A nanobody against an Absidia repens protein

The starting design is a 116-residue nanobody whose three CDR loops rest on a largely helical surface of the reverse transcriptase zinc-binding domain-containing protein from Absidia repens. All structures and binding outcomes here are computed predictions, not measurements.

Target: MSTPPFSTKSSPLSPAGTDIFWKAPMTPEARTIWYKILVGKVPLRHFLRQIGRSTSSLCHLCTTSFKDTLHFQVGCPTKNDVWTSVLGYFFPHLHFSIDCLYTIMTTLTWPSTIWNPSHLLVVIGTTLRCIWIGHWQSSIHNIPFQRQHLVKRAIRETLHILTPLPLDD

Starting nanobody: QVQLQESGGGLVQAGGSLRLSCVASGRTFNLDRAVWFRQAPGKERKFVAAINLFGTEYAESVKGRFTISRDNAKNTVHLQMNSLKPEDTAVYYCHSFDVDGFENYWGKGTQVTVSS

Co-folded model of the target and the binder:
């Protein structure tokens, strides 16, 4: 039985997935956030402890145990509602389980039913950015995590990226 | 209030064609994105086809036979169904989501029956 072909620490991630990731037209900020996940550099708890902002490992949004990155990224019910809403808008023909979405985000591999991976990665990257900002605004600045606003923002930003731009005026 | 209305269903023999329409009304709503679902008796509602601003998607069972299109002037989405099979028998529902209003809209459905 073979192990996965790549590690979270370095290249070589899947060459095909890596190539699409760097060519997809997601924003630089979204790509940077996603890259931190790919290389396992999400220093949530000790970064917050370093600046004295938090002593709790519980998810402040759902108040359940916050044991791993799966919950932080996709598994939190509040965050998963945002994921489900945005992905259902763009891919109504697909179902993205929590585990499936986590696998795509951490390994850059996806089901063969995805025939336009570049669009998938833009949708995921844009949504990830919106959730990331909303999480930290809520955790650090006590700004409410507004699910509907984040869904609207993620959809609008993605449409702006993927819809052909009008001629320059 | 936004309303979706399906039309164009009916009884057709296998191999035949039907054209479904979904018309949206409402001051602040456009069919920039629309999805067709269908529900056979005793089954779960299933995806058929979708159209949005950057393309179309189809369920594998209808690829090559069904075509979704949009008429922006009439705020209408169509589903052209060719080479119909008895397995296509279902109530067909039009669905859209108004991003600005954060609202889901469903039509009442239109019956399609394909006889062998």
């Amino acid at each position: 039985m073979s192990t996965p072909p790549f590690s979270t620490k370095s290249s070589p991630l899947s060459p095909a997935g890596t190539d699409i990731f760097w060519k997809a037209p997601m924003t630089p900020e979204a790509r940077t956030i996603w890259y931190k996940i790919l290389v396992g550099k999400v220093p949530l708890r000790h970064f917050l402890r370093q600046i004295g902002r938090s002593t709790s490992s519980l998810c402040h949004l759902c108040t359940t145990s916050f044991k791993d990155t799966l919950h932080f990224q996709v598994g939190c019910p509040t965050k998963n509602d945002v994921w489900t809403s945005v992905l259902g808008y763009f891919f109504p023909h697909l179902h993205f389980s929590i585990d499936c979405l986590y696998t795509i985000m951490t390994t850059l591999t996806w089901p063969s039913t995805i025939w336009n991976p570049s669009h998938l990665l833009v949708v995921i990257g844009t949504t990830l950015r919106c959730i990331w900002i909303g999480h930290w605004q809520s955790s650090i600045h006590n700004i409410p995590f507004q699910r509907q606003h984040l869904v609207k923002r993620a959809i609008r930003e993605t449409l702006h990226i993927l819809t052909p731009l009008p001629l320059d005026d | 209030q936004v309303q979706l209305q399906e039309s164009g269903g009916g009884l057709v023999q296998a191999g035949g064609s039907l054209r479904l329409s979904c018309v949206a009304s409402g001051r602040t709503f456009n069919l920039d994105r629309a999805v067709w679902f269908r529900q056979a008796p005793g089954k779960e509602r299933k995806f058929v086809a979708a159209i949005n601003l950057f393309g179309t998607e189809y369920a594998e069972s209808v690829k090559g036979r069904f075509t979704i299109s949009r008429d922006n002037a009439k705020n209408t989405v169509h589903l052209q169904m060719n080479s119909l099979k008895p397995e296509d028998t279902a109530v067909y529902y039009c669905h859209s989501f108004d991003v600005d209003g954060f609202e889901n809209y469903w039509g009442k459905g239109t019956q399609v029956t394909v006889s062998s």

Numbering is sequential along each chain, not by an antibody scheme. The binder's CDR1 grips the target's Tyr89, CDR2 reaches a hydrophobic patch around Phe90 and Leu162, and CDR3 lies along the helix bearing Lys152 and Arg156. Edits are always to the binder, and each mutant is built from and compared with the reference, the best design so far.

1. What does L53P+E57T do in CDR2? Leu53 grazes the target's Thr163, while Glu57 rests against His93 and hydrogen-bonds to Trp115. Result: predicted affinity rises, and this mutant becomes the reference. Pro53 still grazes Thr163, and Thr57 keeps His93 but loses the hydrogen bond. The contacts do not explain the gain; proline may stiffen the loop.

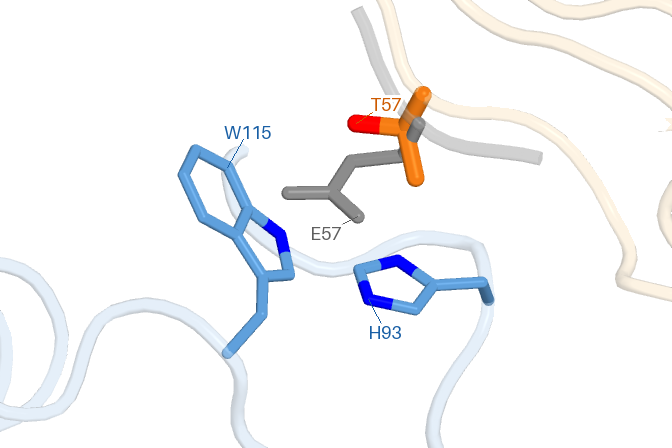
E57T beside the target's His93 and Trp115, with the old side chain gray, the new one orange and target residues blue. Only one of the repeated predictions is pictured each time, with dashes for its possible hydrogen bonds; the discussion ignores those that don't recur across predictions.

2. How does F97W+D100R+F102A fare in CDR3? Phe97 contacts the target's Tyr89, and Phe102 covers Gln148, Val151 and Lys152. Asp100 forms a salt bridge with Arg156 and a backbone hydrogen bond with Lys152. Result: the modelled interaction gets much weaker, and no reliable pose emerges. Arginine facing positive residues may be repelled, though either aromatic edit could contribute.

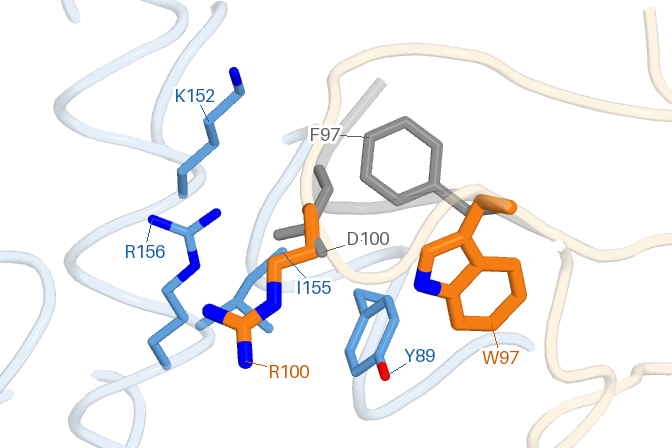
D100R and F97W laid onto the earlier pose, near the target's Tyr89, Lys152 and Arg156.

3. What follows from T57S+F102V? Both edits shrink side chains: Thr57 lies against the target's His93, and Phe102 against Gln148, Val151 and Lys152. Result: predicted binding is reduced. Ser57 only brushes His93, and Val102 keeps the ring's partners with less surface. Looser packing at either site is a plausible cause.

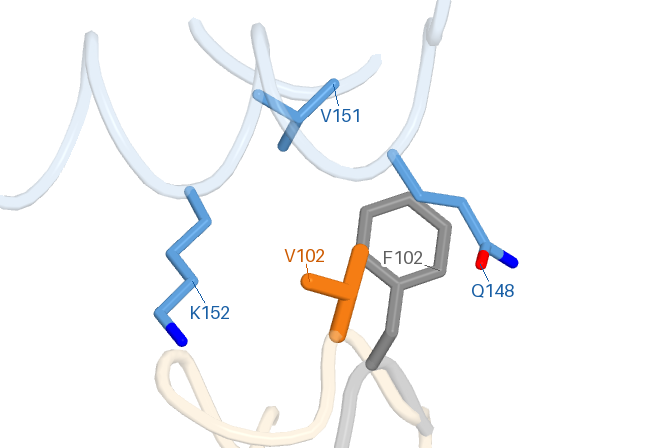
F102V beside the target's Gln148, Val151 and Lys152.

4. How does F54I+V99I compare? Phe54 in CDR2 meets the target's Phe90, His119 and Leu162; Val99 in CDR3 meets Tyr89, Lys152 and Ile155. Result: the pair is expected to enhance affinity and joins the reference. Ile54 gives up His119, while Ile99 keeps valine's partners and adds Arg156. The extra carbon at 99 may fill space along the helix, but neither edit is tested alone.

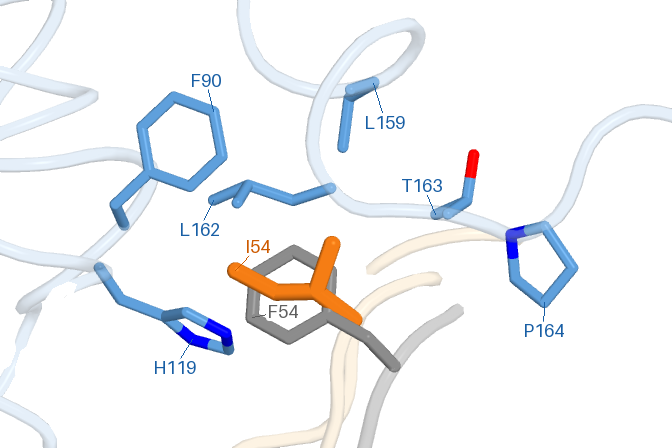
F54I among the target's Phe90, His119, Leu159 and Leu162.

5. What happens with D100Q+F102N? Neutral amides replace the acid paired with the target's Arg156 and the ring covering Gln148, Val151 and Lys152. Result: predicted affinity falls. Gln100 hydrogen-bonds to Arg156 but loses the salt bridge and the Lys152 bond, and Asn102 reaches only Gln148. Lost contact with Val151 and Lys152 may be the cost.

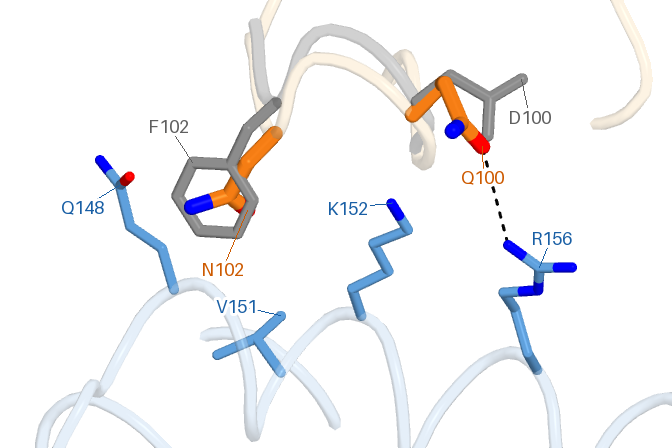
F102N and D100Q near the target's Gln148, Val151, Lys152 and Arg156.

6. Where does I54Y+D100W+F102S lead? Ile54 touches the target's Phe90 and Leu162, Asp100 bonds to Lys152 and Arg156, and Phe102 lies along the same helix. Result: the mutant scores far below the reference in predicted binding, with no dependable pose. Crowding by the new rings or loss of Phe102 could be responsible.

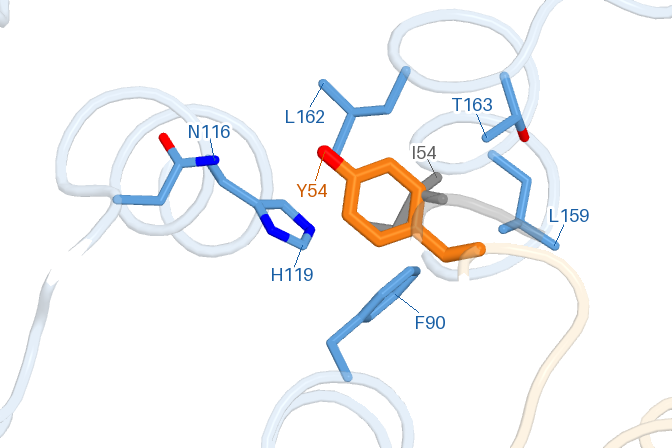
I54Y with the target's Phe90, His119, Leu159 and Leu162.

7. What is the effect of D32N+I54F? Asp32 in CDR1 has no lasting target contact, and Ile54 sits against the target's Phe90 and Leu162. Result: the modelled interaction gets weaker. Yet Phe54 adds His119, Leu159 and Thr163, and the binder's Pro53 settles against Thr163. Asn32 remains uninvolved. The contacts leave the decline unexplained, and either edit could cause it.

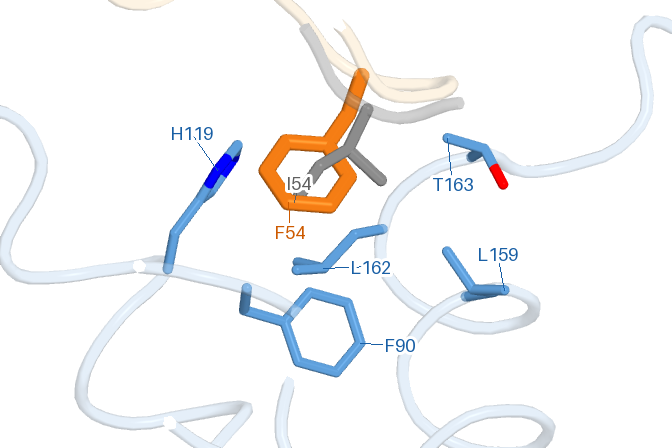
I54F beside the target's Phe90, His119, Leu159, Leu162 and Thr163.

8. What about I54L+D100Q+F102A? The edited residues face the target's Phe90 and Leu162 (Ile54), Lys152 and Arg156 (Asp100), and Gln148, Val151 and Lys152 (Phe102). Result: predicted binding is essentially unchanged, so the reference stays. Leu54 adds Leu159 and Thr163, and Gln100 hydrogen-bonds to Lys152 and Arg156. Ala102 keeps Gln148 and Val151 and makes a backbone hydrogen bond with Arg147, while the binder's Phe97 gains Val151. These additions may offset the missing ring and salt bridge.

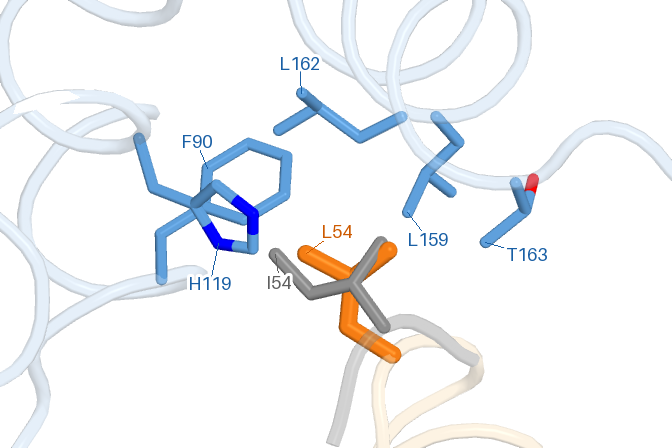
I54L beside the target's Phe90, Leu159, Leu162 and Thr163.

9. What does I54P+I99L bring? Ile54 contacts the target's Phe90 and Leu162; Ile99 spans Tyr89, Lys152, Ile155 and Arg156. Result: these edits are expected to reduce affinity. Pro54 touches only His119, and Leu99 loses Tyr89. The lost hydrophobic packing probably outweighs a new hydrogen bond from the binder's Asn52 to the Tyr89 backbone.

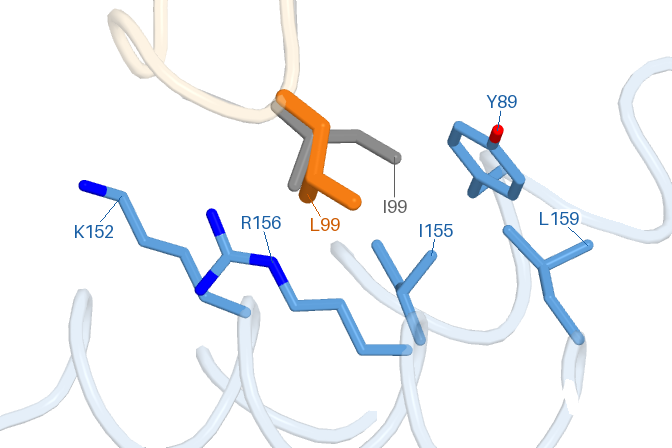
I99L among the target's Tyr89, Lys152, Ile155 and Arg156.

10. How does R33L+F102R perform? Arg33 in CDR1 leans on the target's Tyr89 and hydrogen-bonds to the backbones of Gly88 and Tyr89; Phe102 covers Gln148, Val151 and Lys152. Result: predicted affinity falls sharply. Leu33 keeps the packing but cannot make those bonds, and Arg102 loses Lys152, perhaps through charge repulsion. The binder's Ile99 also leaves Arg156. New polar links, from Asn52 to Tyr89 and a salt bridge replacing Asp100's hydrogen bond to Lys152, apparently cannot compensate.

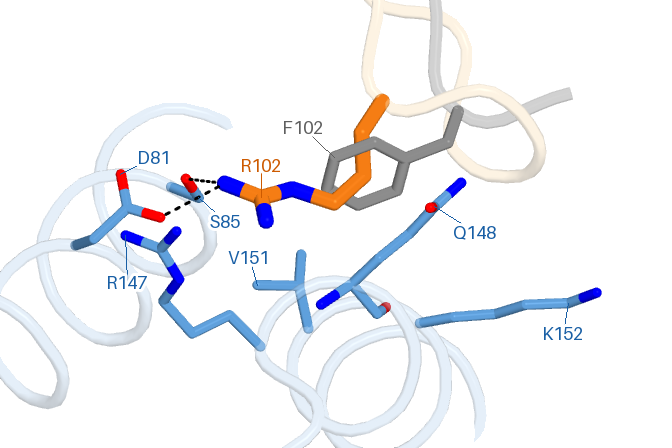
F102R near the target's Gln148, Val151 and Lys152.

11. What comes of T57I+D100V? Hydrophobic residues replace Thr57, beside the target's His93, and Asp100, bonded to Lys152 and Arg156. Result: predicted affinity holds about level, and the reference stands. Ile57 adds Trp115. Val100 loses the salt bridge but keeps the backbone hydrogen bond with Lys152. Gain and loss may cancel, or both may be small.

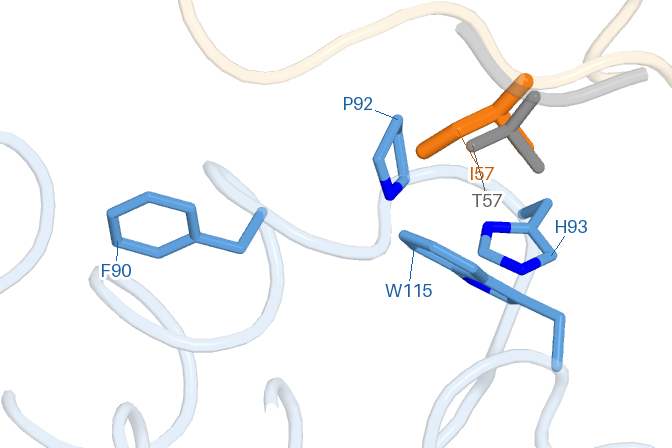
T57I beside the target's His93 and Trp115.

12. How does N52P+F102S turn out? Asn52 in CDR2 skims the target's Tyr89 and Phe90, and Phe102 covers Gln148, Val151 and Lys152. Result: predicted binding is reduced. Pro52 makes no stable contact, Ser102 retains only Gln148, and the binder's Asp100 trades its hydrogen bond with Lys152 for a salt bridge. Thinner coverage at both edited sites likely matters.

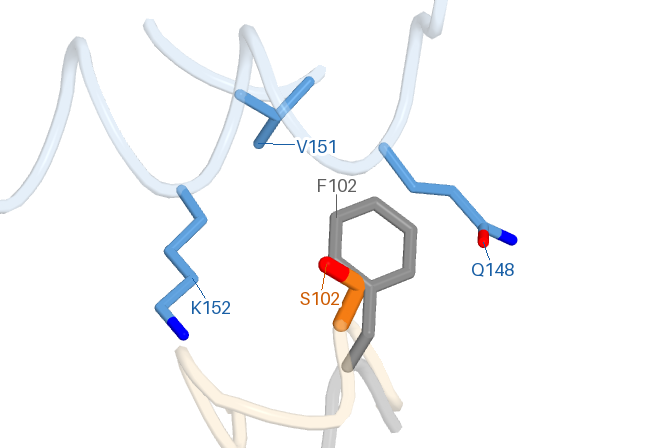
F102S near the target's Gln148, Val151 and Lys152.

13. What does T28E+N52F+I54F change? Thr28 in CDR1 has no regular target contact, Asn52 skims the target's Tyr89 and Phe90, and Ile54 meets Phe90 and Leu162. Result: the mutant scores above the reference in predicted binding and replaces it. Phe52 nestles against Tyr89 and Phe90, Phe54 adds His119 and Leu159, and Glu28 stays clear. Elsewhere in the binder, Pro53 gains Thr163, Thr57 leaves His93 to touch and hydrogen-bond with Trp115, and Arg33 loses its Gly88 bond. Since I54F also appears in the unsuccessful mutant 7, Phe52's aromatic packing is a likely contributor, though it is not isolated.

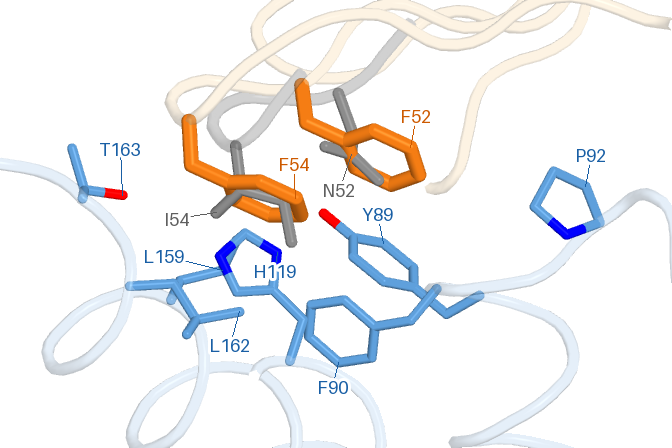
I54F and N52F against the target's Tyr89, Phe90, His119, Leu159 and Leu162.

14. What follows from P53I+F97D? Pro53 now contacts the target's Leu159 and Thr163, and Phe97 contacts Tyr89. Result: the pair is expected to reduce affinity greatly. Ile53 keeps only Thr163, and Asp97 puts a charge against Tyr89's ring, probably at a cost in lost hydration. The interface shifts: the binder's Val35 leaves Pro92, Ile99 leaves Arg156, and Asp100 loses its backbone bond. New salt bridges, Asp32 to Arg156 and Asp100 to Lys152, do not rescue it.

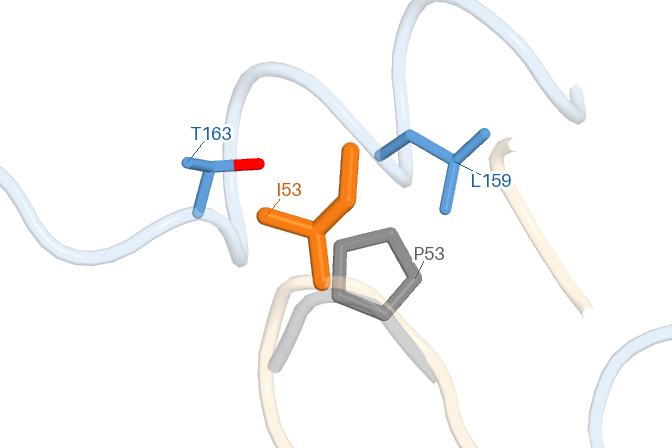
P53I beside the target's Leu159 and Thr163.

15. How does F54L+I99L fare? Phe54 covers the target's Phe90, His119, Leu159 and Leu162; Ile99 spans Tyr89, Lys152, Ile155 and Arg156. Result: the modelled interaction gets weaker. Leu54 keeps only Phe90 and Leu162, and Leu99 again misses Tyr89. The binder's Phe52 loses Tyr89, Pro53 loses Thr163, and Thr57 swaps its Trp115 bond for contact with His93. Leu54 is tolerated in mutant 8, so suspicion falls on leucine's different branching at 99, without proof.

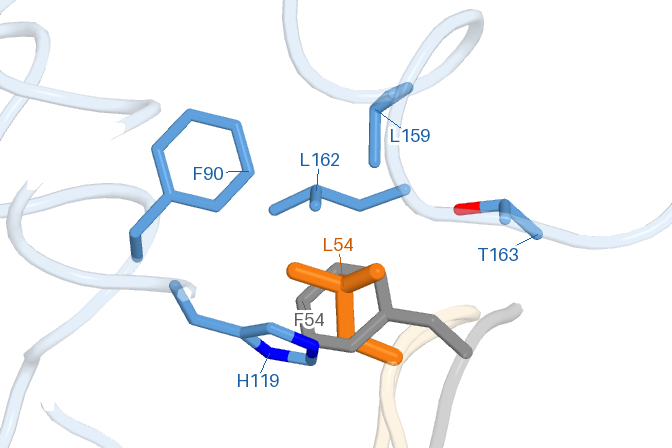
F54L among the target's Phe90, His119, Leu159 and Leu162.

The best design is mutant 13, carrying T28E+N52F+L53P+E57T+V99I relative to the start. Its predicted binding is greatly improved, and its interface is modelled with confidence.

Final nanobody: QVQLQESGGGLVQAGGSLRLSCVASGREFNLDRAVWFRQAPGKERKFVAAIFPFGTTYAESVKGRFTISRDNAKNTVHLQMNSLKPEDTAVYYCHSFDIDGFENYWGKGTQVTVSS

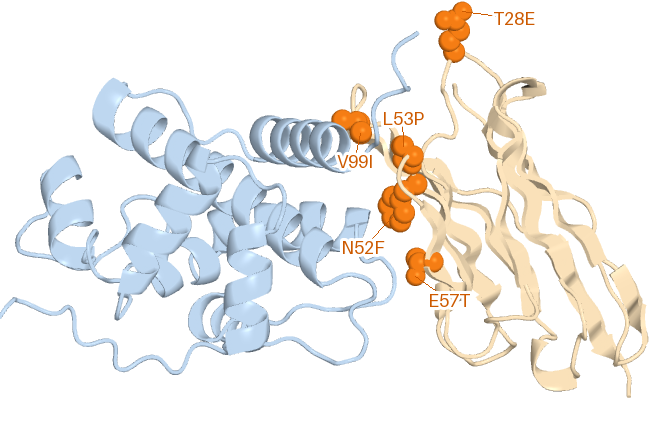
The final complex, with the target pale blue, the binder pale orange and side chains that differ from the start as orange spheres.

The predictions favor a binder that surrounds the target's Tyr89 and Phe90 with hydrophobic side chains: phenylalanines at 52 and 97, isoleucine at 99, and phenylalanine or isoleucine at 54, depending on its neighbours. Arg33 adds hydrogen bonding to the Tyr89 backbone, Val35 and framework Phe47 cover Pro92, Pro53 fits against Leu159 and Thr163, and Thr57 meets Trp115. Along the target's positively charged helix, Asp100 and Phe102 are good defaults, though neutral residues at 100 and alanine at 102 are tolerated in some combinations. Judging from mutants with several edits each, the predictions disfavor arginine or tryptophan at 100, polar or positive residues at 102, an acid at 97, leucine at 33 or 99, proline at 52 or 54, and tyrosine at 54.